A methionine on one of the target's strands lies at the heart of this site, where side chains from two binder helices converge. The target is a DUF35 domain-containing protein from Sulfolobaceae, and the binder is a 63-residue minibinder with three helices.

Target sequence: MDGIPLLFKYSVPDKLYEKFWEGLKKGEIYTTKCKKCNTLYYPPRKDCEKCMSSDMEWVKLSNEGILMTYSIVKQKPQGFENYSDYTVGIARNSDGANLMCWVKGEAKVGKKVRLTTDGQRVICEVIK

Starting binder: GLSPDERLFYFQQQLEAQFQSKKGFLTASEKELKRYLRIYVRALEAFAAGNYKEAERIAREAQ

In silico complex, binder last:
Amino acid sequence: MDGIPLLFKYSVPDKLYEKFWEGLKKGEIYTTKCKKCNTLYYPPRKDCEKCMSSDMEWVKLSNEGILMTYSIVKQKPQGFENYSDYTVGIARNSDGANLMCWVKGEAKVGKKVRLTTDGQRVICEVIK
Amino acid sequence: GLSPDERLFYFQQQLEAQFQSKKGFLTASEKELKRYLRIYVRALEAFAAGNYKEAERIAREAQ
């Protein structure tokens, strides 16, 4: 990835995240859960930090959640200067996972959200 | 080359993975999630401005 720093302890192999990205293209959010202790991880992991097992299963996350916090992003990427300000947030879904998302609709802490995707990112659609 | 949208998306996913690798993130309180989001937004804004080393520094301080 030219010019973008690798901030994280992985260059994560594309294969690890293949199911996740394929899921987003289908409108679904997948992650991994430890088959031994049932610890749910998001984003997906290939091993469990609690029981040191690599016995992980892929599960589909619920698309129902609550907006826990949000913030308006004012700094736009180069080439997107004509885009409106946008909001990022963290939703806690009904499975107990915390997911970062782009918020569509009127953001307010405690609002119900539907977790959707445009194929490339997780979107929190605020529902009444 | 990646488009600007793809660069931002990939950076967001990498940053989100780093924040969510902490053992307590899934059990984090609302206050802790708010703290993580503020740091995330600062790093994202630095990235969007092309300040990639600053974005990395901000993300590391969240650890």

All structures and binding effects here are computed, not measured. Each step mutates the parent, meaning the best binder so far.

## Step 1: position 26

Problem: What does L26→F do in the loop after helix 1?

Solution: Predicted binding is about the same, so the parent stays. Leucine's backbone hydrogen bonds to target N98, whereas phenylalanine loses that bond and only grazes target R92 and G96. The contacts do not explain why the loss is tolerated.

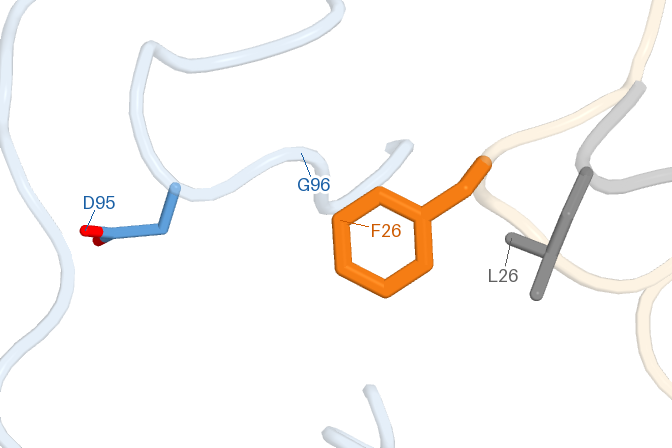
L26→F near target D95 and G96, with the old side chain overlaid in gray, the new one orange and target residues blue. Dashes in these pictures mark polar contacts in a single prediction; some don't hold up in repeat predictions, and the text doesn't count them.

## Step 2: position 9

Problem: How does F9→Y in helix 1 fare?

Solution: The predicted effect is neutral, and the mutation is dropped. Both rings rest against target Q120 and R121, though tyrosine loses target W21. The added hydroxyl appears to offer nothing.

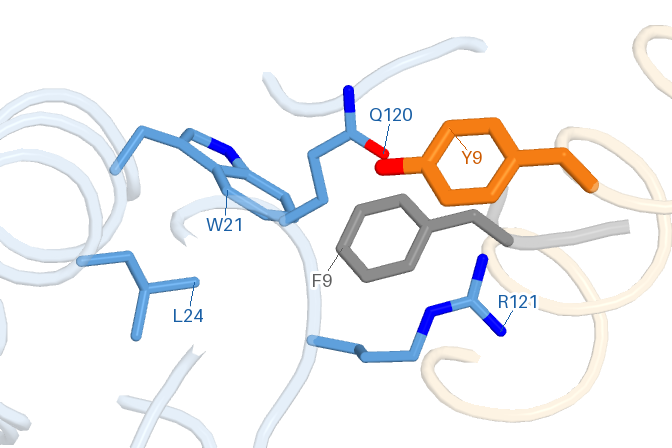
F9→Y beside target W21, L24, Q120 and R121.

## Step 3: position 11

Problem: What follows from F11→M in helix 1?

Solution: The prediction hardly moves, and F11 stays. Its ring lies against target L7, while methionine finds no lasting partner, suggesting that this contact contributes little.

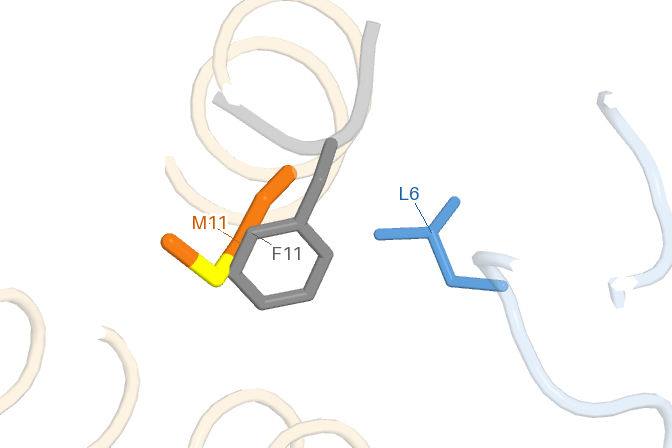
F11→M near target L6, with the old binder overlaid.

## Step 4: position 17

Problem: What is the effect of A17→F in helix 1?

Solution: The predicted effect is positive, and this becomes the parent. Alanine scarcely reaches target Y17 and P43, but phenylalanine settles against both, plus target F20 and W21. The ring probably buries a hydrophobic patch that a methyl group leaves open.

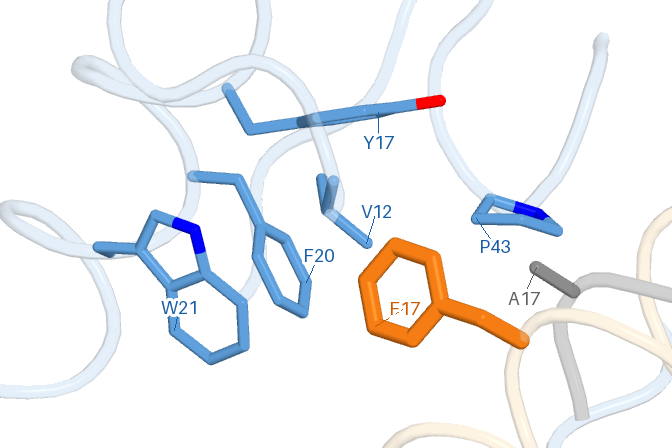
A17→F with target V12, Y17, F20, W21 and P43.

## Step 5: position 37

Problem: How does L37→I in helix 2 fare?

Solution: It is an equivalent predicted binder, so leucine stays. Both isomers cover target T69, Y70, S71, V88, G89 and I90. This strand surface seems to accept either branching pattern.

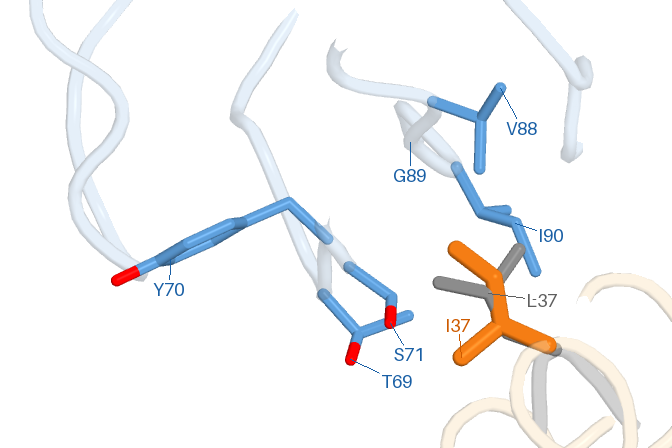
L37→I with target T69 to S71 and V88 to I90.

## Step 6: position 40

Problem: What does Y40→W do in helix 2?

Solution: The predicted effect is strongly negative, and tyrosine stays. Either ring contacts target V88 and M100. Elsewhere, binder E45 loses its hydrogen bond to the target K74 backbone, while binder D5 gains one to target Y83. The bulkier indole may disturb how helix 2 sits.

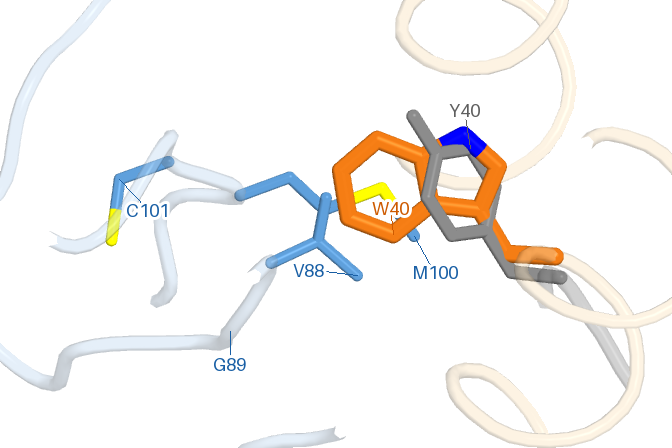
Y40→W beside target V88, G89, M100 and C101.

## Step 7: positions 9 and 25

Problem: What happens with F9→S in helix 1 and F25→Y in the loop?

Solution: This is a far poorer predicted binder and is discarded. In the parent, F9 contacts target Q120 and R121, while F25 lies against target I90, N98 and M100 and makes a backbone hydrogen bond to that asparagine. The variant cannot be placed reliably. Losing one ring or burying a hydroxyl on the other could be responsible.

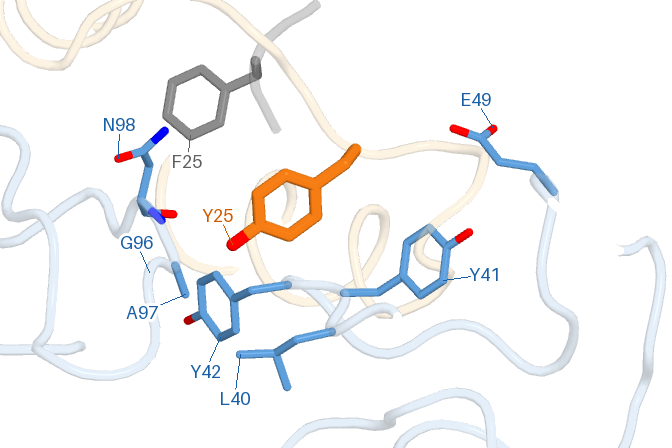
F25→Y laid onto the parent's pose, near target Y41, Y42 and N98.

## Step 8: positions 5 and 53

Problem: How do D5→S in helix 1 and K53→E in helix 3 fare?

Solution: Predicted binding is essentially unchanged, and neither is kept. Aspartate contacts target Y83, whereas serine only brushes that ring and target F80. Position 53 stays clear of the target with either charge, which may explain why reversal is tolerated.

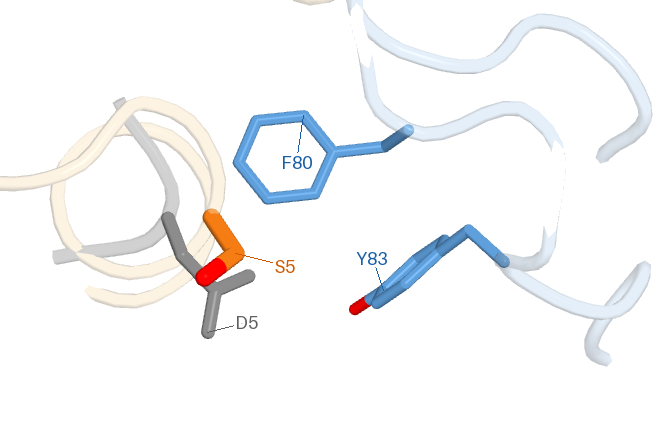
D5→S near target F80 and Y83.

## Step 9: position 37

Problem: What follows from L37→D in helix 2?

Solution: The predicted effect is sharply negative, so leucine stays. Its fit across the target strands around Y70 and I90 gives way to an uncertain binding arrangement. Burying a carboxylate is probably too costly where leucine and isoleucine both sit comfortably.

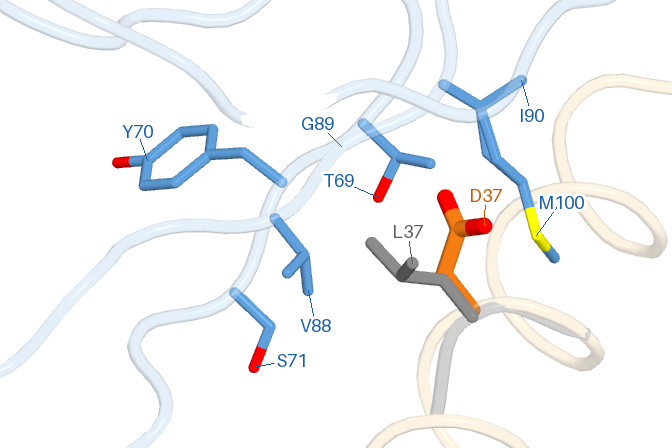
L37→D laid onto the parent's pose, near target Y70, V88 and I90.

## Step 10: positions 5 and 26

Problem: What do D5→E in helix 1 and L26→Q in the loop do?

Solution: They give a better predicted binder, the new parent. Position 5 switches from target Y83 to F80. L26 rests on target Y41 in the previous parent, whereas glutamine contacts target N98 and hydrogen bonds to the backbones of target Y42 and N98. These bonds may anchor the loop, though neither mutation is tested alone.

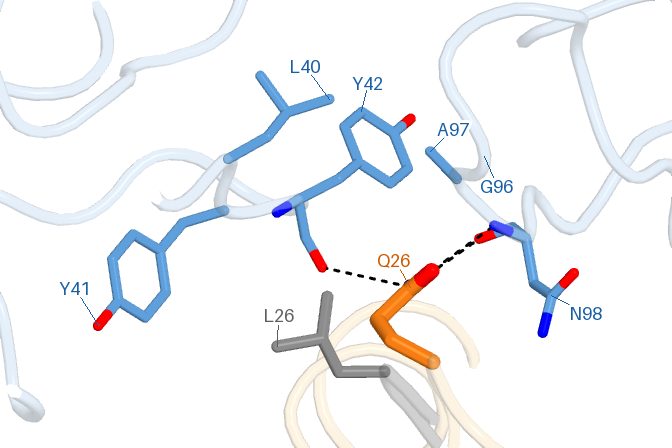
L26→Q beside target Y41, Y42 and N98.

## Step 11: positions 21 and 37

Problem: How do S21→W in helix 1 and L37→V in helix 2 fare?

Solution: Their predicted effect is negative, and both are dropped. Serine just reaches target P43, while tryptophan contacts target Y17, P43, P44 and R45, hydrogen bonding to the tyrosine. Valine keeps leucine's partners except target V88. Its shorter reach may loosen the fit, or tryptophan's bulk may carry a cost despite the added contacts.

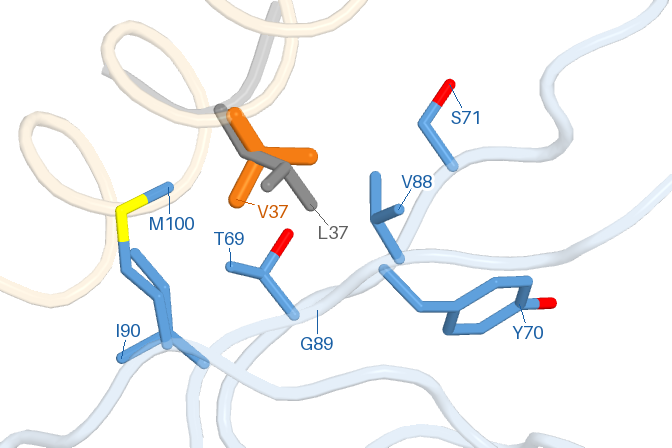
L37→V with target Y70, V88, I90 and M100.

## Step 12: positions 5 and 34

Problem: What happens with E5→M in helix 1 and K34→E in helix 2?

Solution: The predicted effect is positive, and both carry forward. Glutamate at position 5 contacts target F80, and methionine adds target P77 and Y83. Position 34 only skims target T69, before and after. A flexible, nonpolar chain plausibly suits those three rings, but the charge reversal may also contribute.

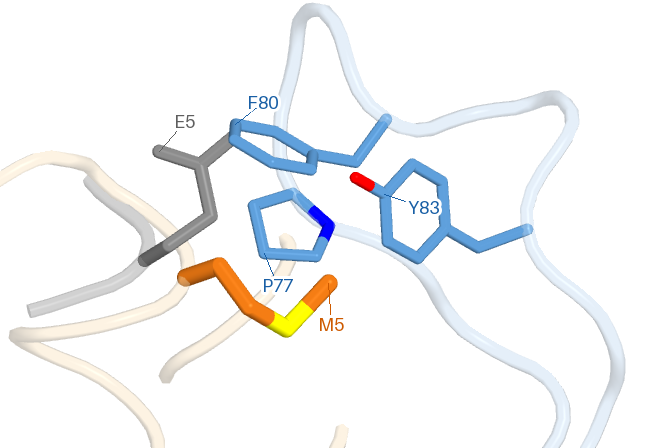
E5→M with target P77, F80 and Y83.

## Step 13: positions 26 and 52

Problem: What follows from Q26→T in the loop and Y52→L in helix 3?

Solution: The result is a poorer predicted binder, so the parent stays. Threonine makes a backbone hydrogen bond to target N98 but lacks glutamine's link to target Y42. Leucine gives up tyrosine's contact with target I4 and merely grazes target G3. Reduced reach at either position could explain the decline.

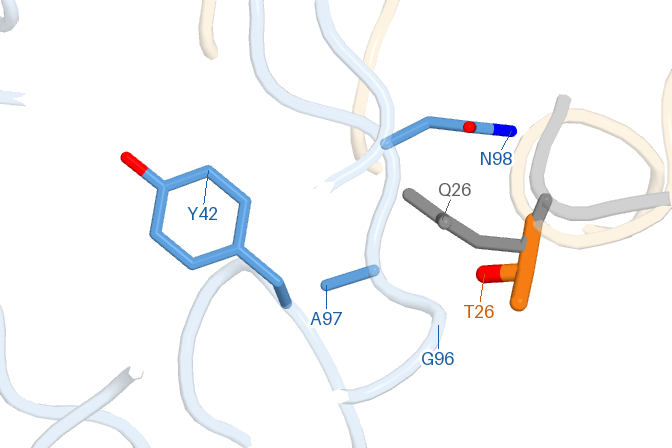
Q26→T beside target Y42, G96, A97 and N98.

## Step 14: positions 16 and 59

Problem: How do E16→P in helix 1 and A59→W in helix 3 fare?

Solution: A large negative predicted effect rules the pair out. Proline keeps glutamate's contact with target M100 and adds target W102, but binder F9 loses its contact with that tryptophan, and binder Q12 shifts its hydrogen bond from it to target Y86. Position 59 has no steady partner either way. Proline, lacking a backbone NH, may distort helix 1, although its effect is not isolated.

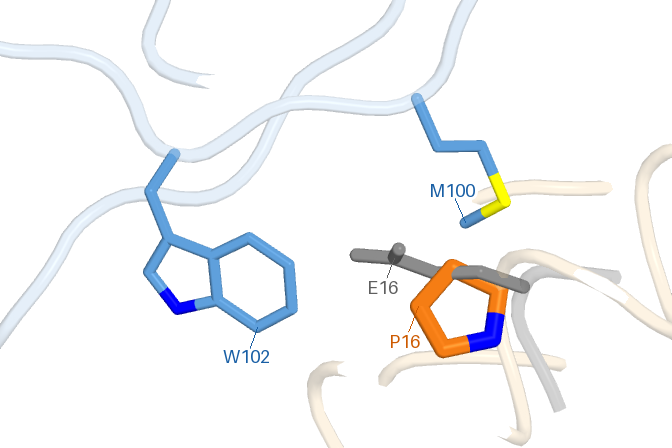
E16→P beside target M100 and W102.

## Step 15: positions 7 and 16

Problem: What do R7→W and E16→R do together in helix 1?

Solution: They make a much poorer predicted binder and are discarded. Tryptophan firms up a marginal contact with target I4. Position 16 leaves target M100 for Y42 and R45, hydrogen bonding to the tyrosine's backbone but bringing two positive charges close. The binder shifts, and its F9, Q13 and F17 lose target W102, W21 and Y17, respectively. Repulsion is a plausible cause, though W7 may share the blame.

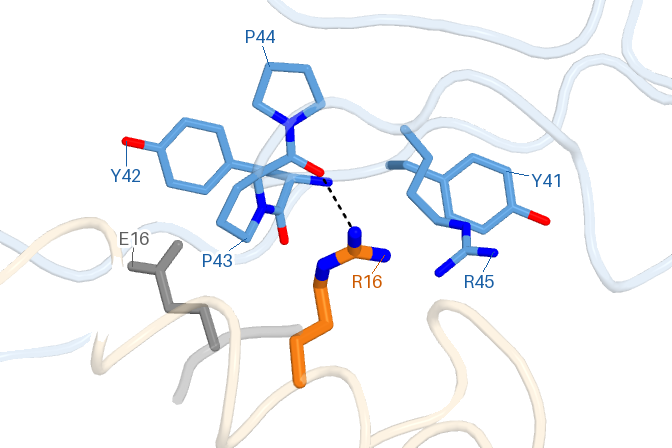
E16→R near target Y42, P43 and R45, with the old binder overlaid.

## Step 16: positions 34 and 56

Problem: What happens with E34→M in helix 2 and E56→S in helix 3?

Solution: The predicted effect is neutral, and neither is kept. Position 34 still only skims target T69. Serine loses glutamate's contact with target L7, and binder Q12 loses its hydrogen bond to target W102, suggesting that neither interaction is essential.

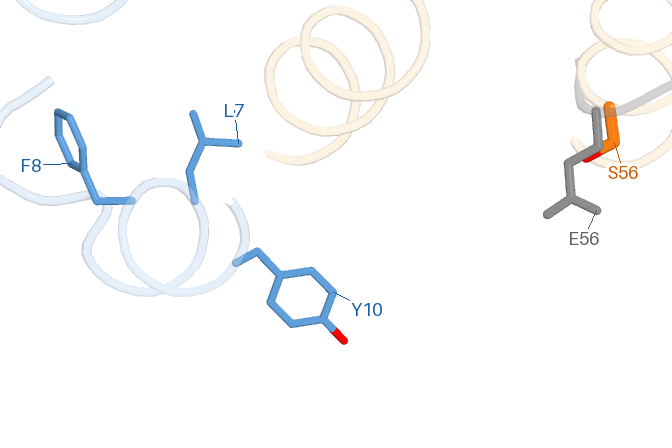
E56→S near target L7, F8 and Y10.

## Step 17: position 17

Problem: How does F17→Y in helix 1 fare?

Solution: Predicted binding stays about level, and phenylalanine remains. Tyrosine keeps target Y17 and P43 but loses target F20 and W21. The remaining ring contacts may suffice, perhaps helped by binder F19 regaining target M100.

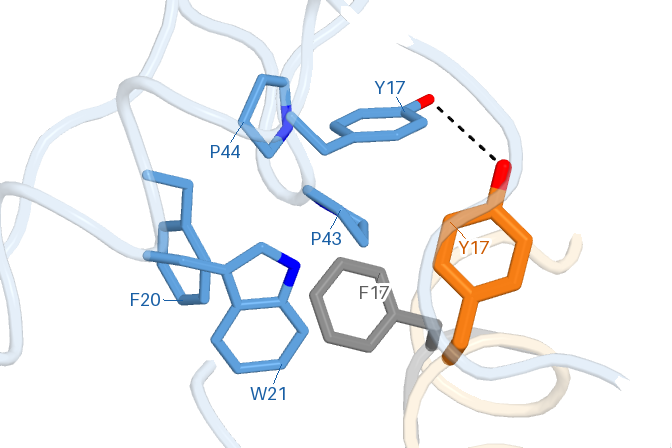
Binder F17→Y with target Y17, F20, W21, P43 and P44.

## The resulting design

The best design comes from step 12 and is a far better predicted binder than the start, with a confidently modelled interface. It carries D5→M (by way of glutamate), A17→F, L26→Q and K34→E.

Final binder: GLSPMERLFYFQQQLEFQFQSKKGFQTASEKELERYLRIYVRALEAFAAGNYKEAERIAREAQ

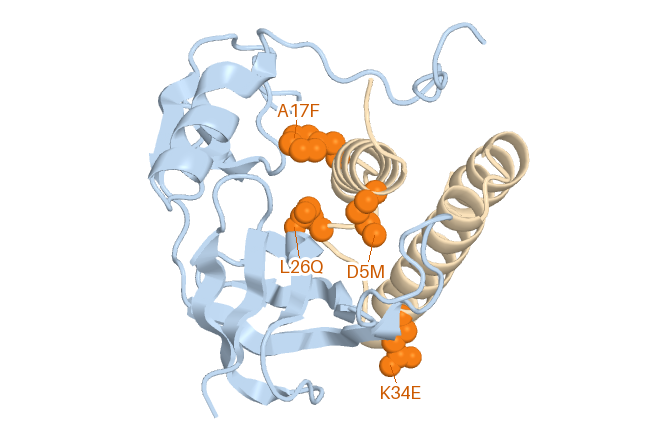
The final complex, with the target pale blue, the binder pale orange and side chains that differ from the start as orange spheres.

## What this target wants

The predictions favor an aromatic ring at binder position 17, facing target Y17, F20, W21 and P43, and leucine or isoleucine at 37, across the target strands around Y70 and I90. They prefer tyrosine to tryptophan at 40, against target V88 and M100.

With less certainty, because the evidence comes from paired mutations, they favor methionine at 5 against target P77, F80 and Y83. In the binder's loop, they likewise favor glutamine at 26 to bridge the backbones of target Y42 and N98, with F25 retained beside it.

The predictions argue against aspartate at 37 and, from paired mutations, against proline or arginine at 16 and F9→S combined with F25→Y. Extra contacts alone do not guarantee better predicted binding: size, charge and helix geometry appear to matter too.